Interviewer: The target is S-adenosylmethionine decarboxylase proenzyme from Thermotogota.

Target sequence: MKSLGRHLVAEFYECDREVLDNVQLIEQEMKQAAYESGATIVTSTFHRFLPYGVSGVVVISESHLTIHTWPEYGYAAIDLFTCGEDVDPWKAFEHLKKALKAKRVHVVEHERGRYDEIGIPEDSPHKAAV

Starting minibinder: MSEEEREAAREIRERIIEELREEGFSDEDIEELREILEKVSDEVILEEFRLRAKASDEAGPGEYIAIRYMAGLILLAFKAIKAERANQ

Predicted starting complex, target first:
């Protein structure tokens, strides 16, 4: 199936709780995940909640990656939305799974902007440029 | 949309703002956060809360997780707006 983008919606369970509460490490690992996916980072913003927890976003050229953590539950909610055929959100996913030491994950991939739903023919040349 | 749903959305918005107040923002910043939150419809507030709470129930108290998730989203939007203003 062909689409403008791929979006992984992931639940990470039983993660390393000290990692989940480390805003500097979370930012570093999210940027590394973007790099391993082949994405180009535009900017990023991260915040550590009191008494613990991190929310953050890495903006990439045509989309974004987000994370929200709850160290108190060992849980992270992660969105990996990428565009372009040379960008692979599963490489970002694999990096983060290792970095957060998640023992259990639930992930669903969504196709975003399916060509047959937005009126782009399957053999359109502009799909190669994106 | 029922009166009960509008009341539930109002309560959720208040809980989001209370979560943000605990982060130590100034009263002026809280007003900006509230303005950002107000751009989100009651229907979206209810839908996002219910979906996140259900998805998060395996991890812990799903309603609490949903409130902080939504507070996090609003806070990240606020930080992006502030960063844009500082570049002008």
């Amino acid at each position: 199936m062909k689409s403008l983008g791929r979006h992984l919606v992931a639940e990470f369970y039983e993660c390393d709780r000290e990692v989940l509460d480390n805003v500097q490490l979370i930012e570093q690992e999210m940027k590394q995940a973007a790099y391993e996916s082949g994405a180009t980072i535009v900017t990023s913003t991260f915040h550590r909640f009191l008494p613990y927890g991190v929310s953050g976003v890495v903006v990439i050229s045509e989309s974004h990656l987000t994370i929200h953590t709850w160290p108190e539950y060992g849980y992270a909610a992660i969105d990996l939305f990428t565009c372009g055929e040379d960008v692979d959100p599963w490489k970002a996913f694999e990096h983060l799974k290792k970095a957060l030491k998640a023992k259990r994950v639930h992930v669903v991939e969504h196709e975003r902007g399916r060509y047959d739903e937005i009126g782009i023919p399957e053999d359109s040349p502009h799909k190669a440029a994106v | 949309m029922s009166e009960e749903e509008r009341e539930a959305a109002r309560e959720i918005r208040e809980r989001i703002i209370e979560e943000l107040r605990e982060e130590g923002f100034s009263d002026e910043d809280i007003e900006e956060l509230r303005e950002i939150l107000e751009k989100v419809s009651d229907e979206v507030i209810l839908e996002e809360f219910r979906l996140r709470a259900k998805a998060s129930d395996e991890a812990g108290p799903g309603e609490y997780i949903a409130i902080r998730y939504m507070a996090g989203l609003i806070l990240l939007a606020f930080k992006a707006i502030k960063a844009e203003r500082a570049n002008q």

All structures and binding effects here are computed, not measured.

The first mutant is I65L, in the binder's helix 4, where isoleucine rests against the target's W70, Y73 and Y75. What happens?

Designer: It ranks far worse than the start, and the binder can no longer be placed reliably. Leucine is just as hydrophobic, so these aromatic rings probably need isoleucine's particular branching.

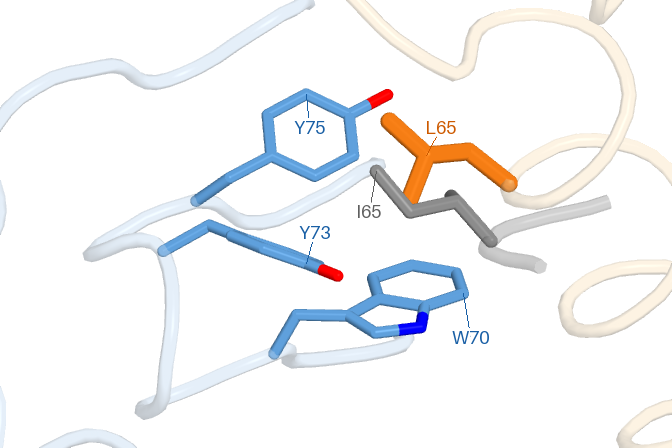
I65L by target W70, Y73 and Y75, with the old side chain gray, the new one orange and target residues blue. Dashes in these pictures mark polar contacts in a single prediction; the text goes by what most predictions agree on, which may be fewer bonds.

Interviewer: What about E23V with E58K? In helix 1, E23 touches target F49 and hydrogen-bonds to H47 and the L50 backbone. In helix 3, E58 meets target Y13 and forms a salt bridge with R104.

Designer: Predicted binding is sharply reduced, leaving no dependable pose. Valine cannot make those hydrogen bonds, and lysine would put a positive charge near target R104. Either could be responsible.

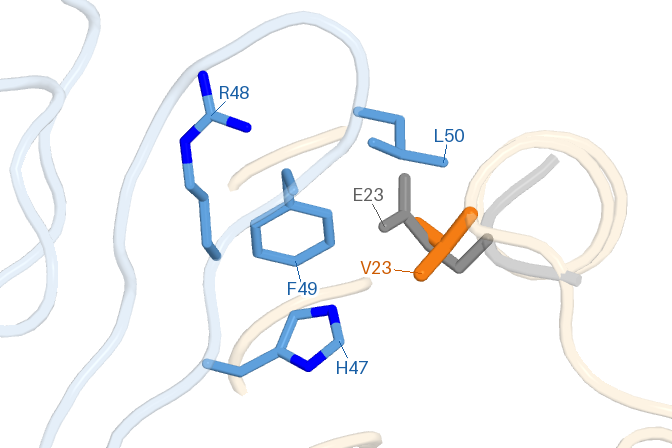
E23V, laid onto the earlier design's pose, with target H47, R48, F49 and L50.

Interviewer: And A59F with Y64R? Binder A59, in helix 3, lies against target Y13 and Y75, while Y64, in helix 4, leans on target Y73.

Designer: The pair ranks far worse, and its placement is uncertain. Phenylalanine may crowd the tyrosines, or arginine may replace the ring poorly, but their effects can't be separated.

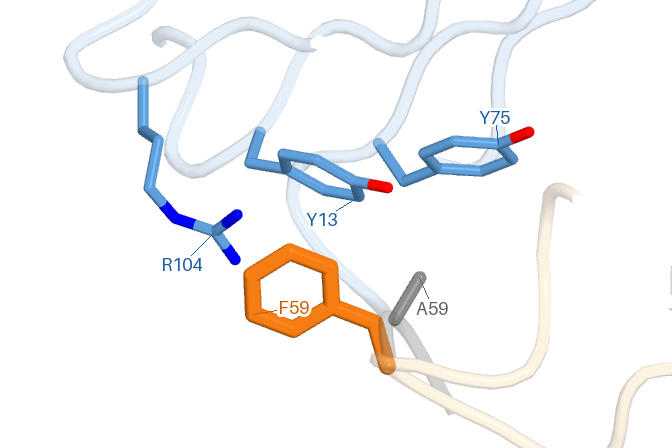
A59F with target Y13, Y75 and R104.

Interviewer: R52A changes a helix 3 arginine that forms a salt bridge with target E11 and a hydrogen bond with target Y75. How does it fare?

Designer: It is predicted to weaken binding greatly, with no trustworthy pose. Alanine has neither the reach nor the charge for those interactions, which suggests they anchor the helix.

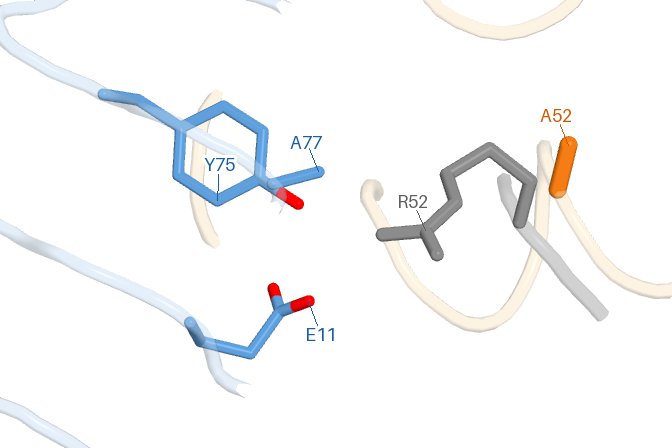
R52A with target E11, Y75 and A77.

Interviewer: What does L75F do? This helix 4 leucine sits against target H47 and F49.

Designer: It ranks far worse, and the prediction settles on no clear arrangement. A rigid, larger ring may not fit the space that leucine fills.

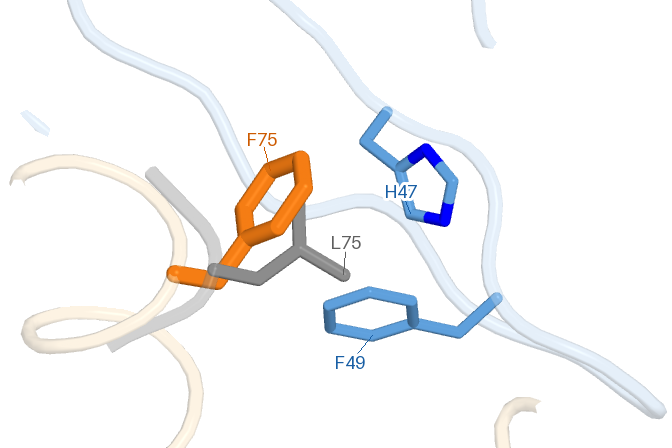
L75F with target H47 and F49.

Interviewer: Also in helix 4, binder L73 contacts target H68. What about L73T?

Designer: Predicted binding is improved, and this becomes the running best. Threonine only grazes H68, but binder Y69 now reaches target A77 and hydrogen-bonds to target D79. The smaller side chain may give that tyrosine room to settle.

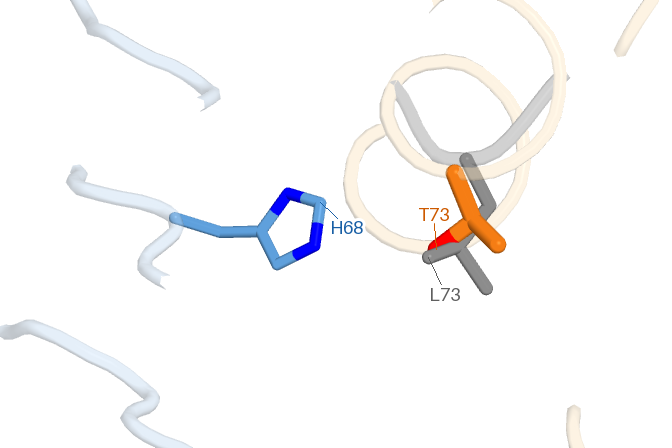
L73T with target H68.

Interviewer: Next come E19V in helix 1 and A80M in helix 4. Neither original residue keeps up a contact with the target.

Designer: Together they are predicted to strengthen binding, and both join the running best. V19 brushes target F49, while M80 lies across the target's strand residues T43 and T45. Added hydrophobic contact is a plausible reason, though neither mutation can be credited alone.

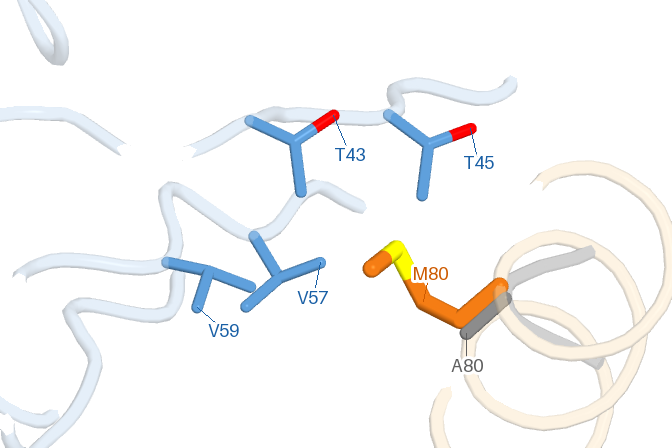
A80M with target T43, T45, V57 and V59.

Interviewer: P61A alters the binder loop between helices 3 and 4, where proline rests on target Y73. What follows?

Designer: It ranks worse than the running best. Alanine scarcely reaches Y73. Binder Y64 gains contacts with target W70 and E72, but binder E58 loses its bonds to target Y13 and R104, and binder A59 leaves Y13. Proline's rigidity probably helps position the end of helix 3.

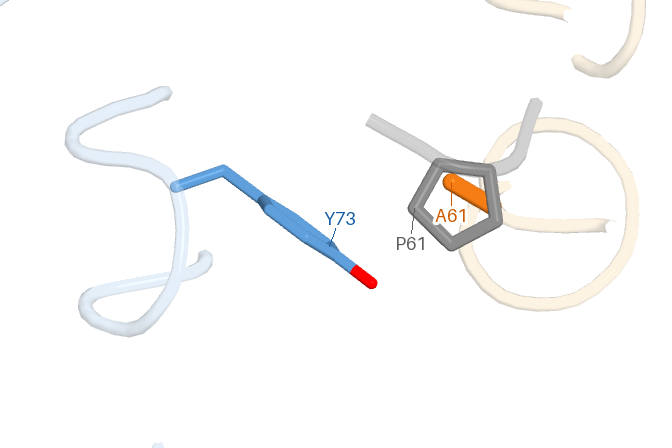
P61A with target Y73.

Interviewer: And G72S? This helix 4 glycine makes only faint contact with target F49, S55 and H68.

Designer: Predicted binding is greatly reduced. Serine does meet F49 and hydrogen-bond to S55 and H68, but farther along the helix, binder K79 loses touch with target T45, and M80 with target T43. Even a small side chain may prop the helix away from the target, costing more than the new bonds repay.

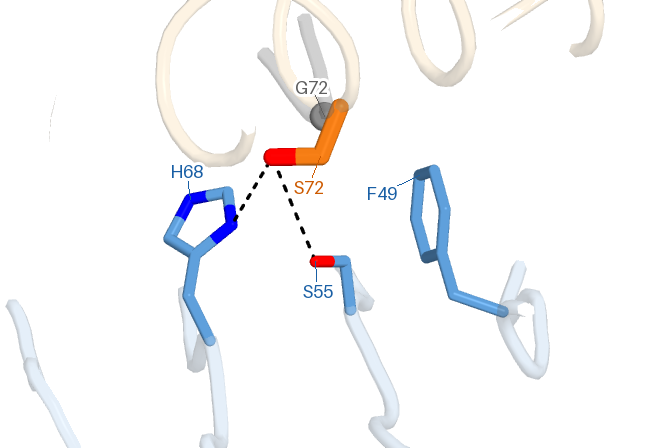
G72S with target F49, S55 and H68.

Interviewer: What about L37V, in helix 2, where leucine has no lasting contact with the target?

Designer: Predicted binding is essentially unchanged, so the running best stays. Valine doesn't engage the target either, and binder K79 slips off target T45 at little apparent cost.

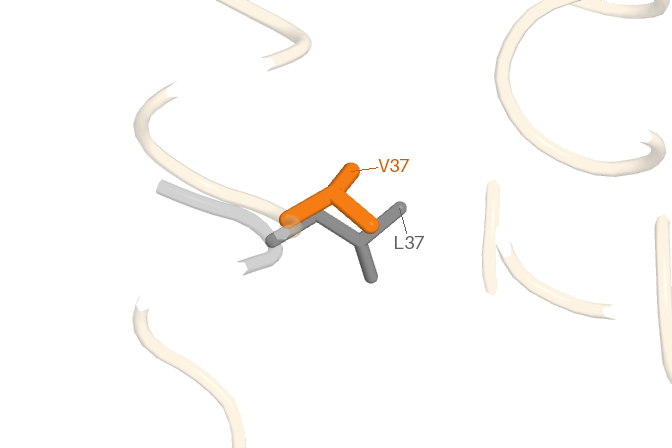
L37V, with no target residue close enough to draw.

Interviewer: A59L returns to the binder alanine lying against target Y13 and Y75. How does it rank?

Designer: It ranks worse. Leucine still touches both tyrosines, and binder Y64 picks up target W70 and E72, so lost contacts don't explain it. The spot may simply favor a small residue, which would also fit the mutant containing A59F.

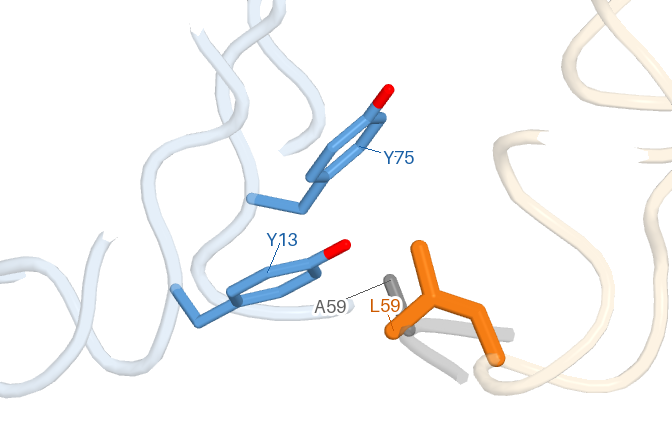
A59L with target Y13 and Y75.

Interviewer: I81R puts a charge in helix 4, replacing an isoleucine with no regular target contact. What is the effect?

Designer: It ranks about the same and isn't kept. Arginine also stays clear of the target, which probably explains the tolerance, although binder E58 loses its hydrogen bond to target Y13.

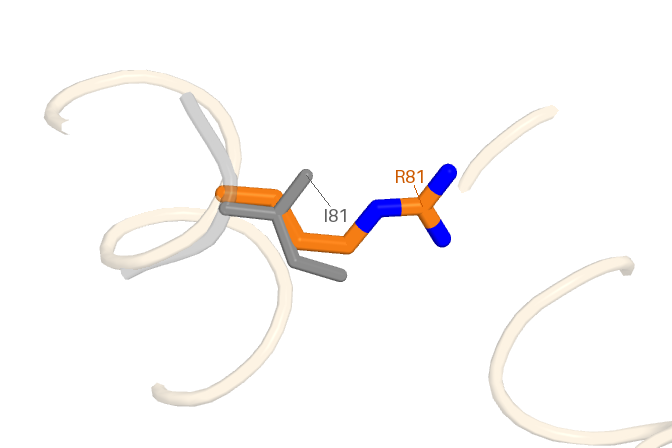
I81R, with no target residue near enough to show.

Interviewer: What about G72N with M80K? The binder's glycine skims target F49, S55 and H68, and its methionine covers target T43 and T45.

Designer: The combination is predicted to weaken binding severely, and no reliable complex emerges. Crowding by asparagine would agree with G72S, but the charged lysine could contribute too.

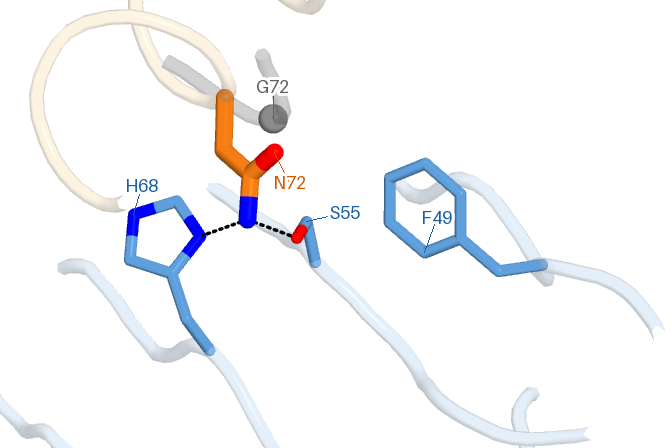
G72N with target F49, S55 and H68.

Interviewer: S56G removes a helix 3 side chain that, in the running best, sits against target Y75. What happens?

Designer: This mutant ranks better and becomes the running best. Glycine has only glancing contact with Y75, and binder K79 loses its contact with target T45, so the contacts don't account for the gain. Perhaps the helix sits more comfortably by the ring without serine.

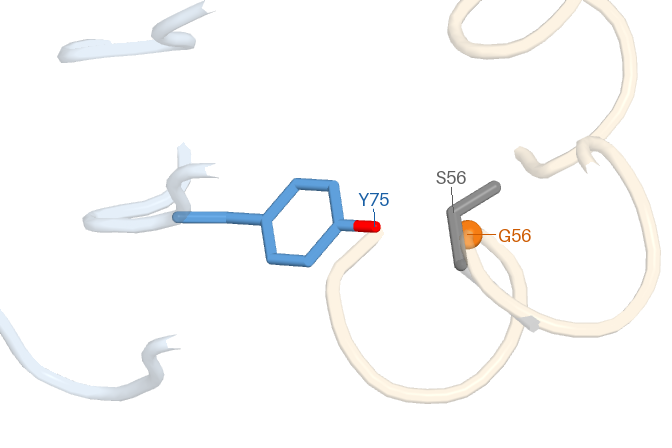
S56G with target Y75.

Interviewer: And L75K, at the binder leucine beside target H47 and F49?

Designer: Predicted binding is reduced by a wide margin. Lysine keeps both contacts and adds a hydrogen bond to the target's R48 backbone. However, binder E23 loses its bond to target H47, L76 comes off target T45, and K79 releases the target's F46 backbone. Taken with L75F, this suggests the site needs both leucine's shape and its nonpolar character.

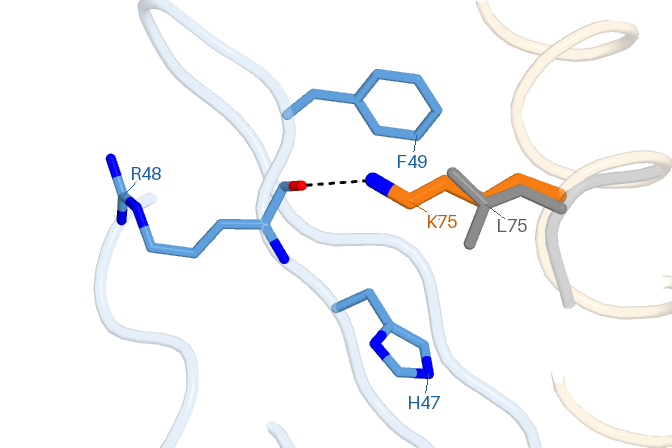
L75K with target H47, R48 and F49.

Interviewer: V19I enlarges the helix 1 valine that brushes target F49. Does it matter?

Designer: Predicted binding is about unchanged, and valine stays. Isoleucine touches F49 just as lightly, while binder M80 gains contact with target V59. This edge position seems to accept either branched side chain.

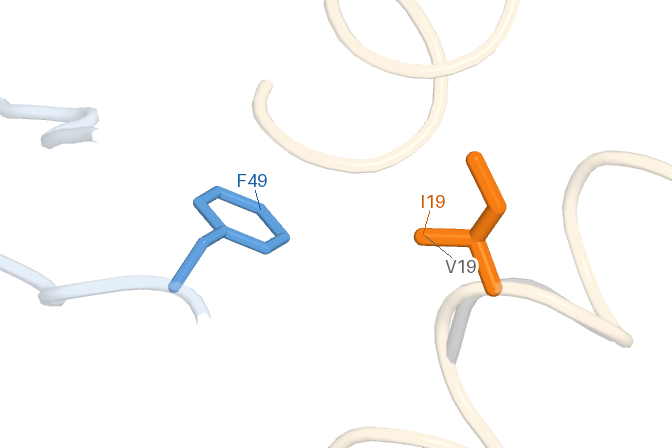
V19I with target F49.

Interviewer: What about Y64D with M80Q, both in helix 4? The tyrosine leans on target Y73, and the methionine on target T43 and T45.

Designer: The pair ranks about level with the running best and isn't carried forward. D64 makes no sustained target contact, Q80 hydrogen-bonds to T45, and binder K79 regains its contact with T45. Both positions may be tolerant, or a gain at one may mask a loss at the other.

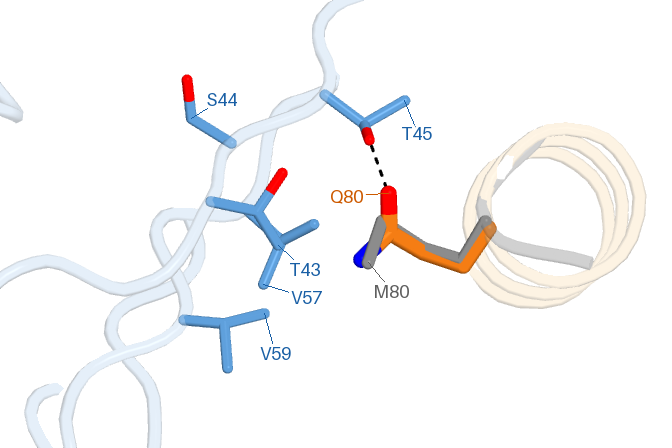
M80Q with target T43, S44, T45, V57 and V59.

Interviewer: Which design is best overall?

Designer: The one carrying E19V, S56G, L73T and A80M. It ranks far better than the start, and its interface is predicted with confidence.

Final sequence: MSEEEREAAREIRERIIEVLREEGFSDEDIEELREILEKVSDEVILEEFRLRAKAGDEAGPGEYIAIRYMAGTILLAFKMIKAERANQ

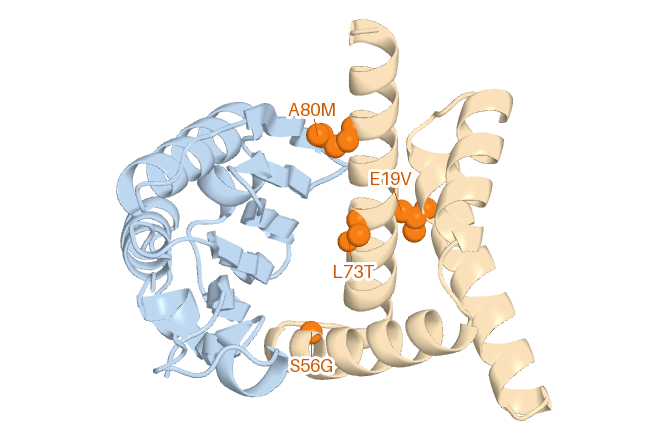
The final complex, with the target pale blue, the binder pale orange and side chains that differ from the start as orange spheres.

Interviewer: So what does this target want from a binder?

Designer: The predictions favor a helix lying close against the target's strands, with closely fitted hydrophobic side chains. That means isoleucine at binder position 65 for target W70, Y73 and Y75, and leucine at 75 for target H47 and F49. Binder L76, never varied, covers target T45, S55, G56 and V57, and binder R68 and Y69 flank target W70.

Among polar contacts, they favor binder R52 paired with target E11. Binder E23 by target H47 and E58 by target R104 also look worth keeping, though they were only changed together.

They favor small residues at close approaches: glycine at binder positions 56 and 72, alanine at 59, and threonine at 73, where Y69 then reaches target D79. Proline suits the loop at 61. Valine at 19 and methionine at 80 help as a pair, though both positions seem to allow alternatives.

The changes to avoid are extra bulk at binder positions 59 and 72, a ring or a positive charge at 75, and altered branching at 65. A new hydrogen bond is unlikely to improve predicted binding if it unseats the contacts around it.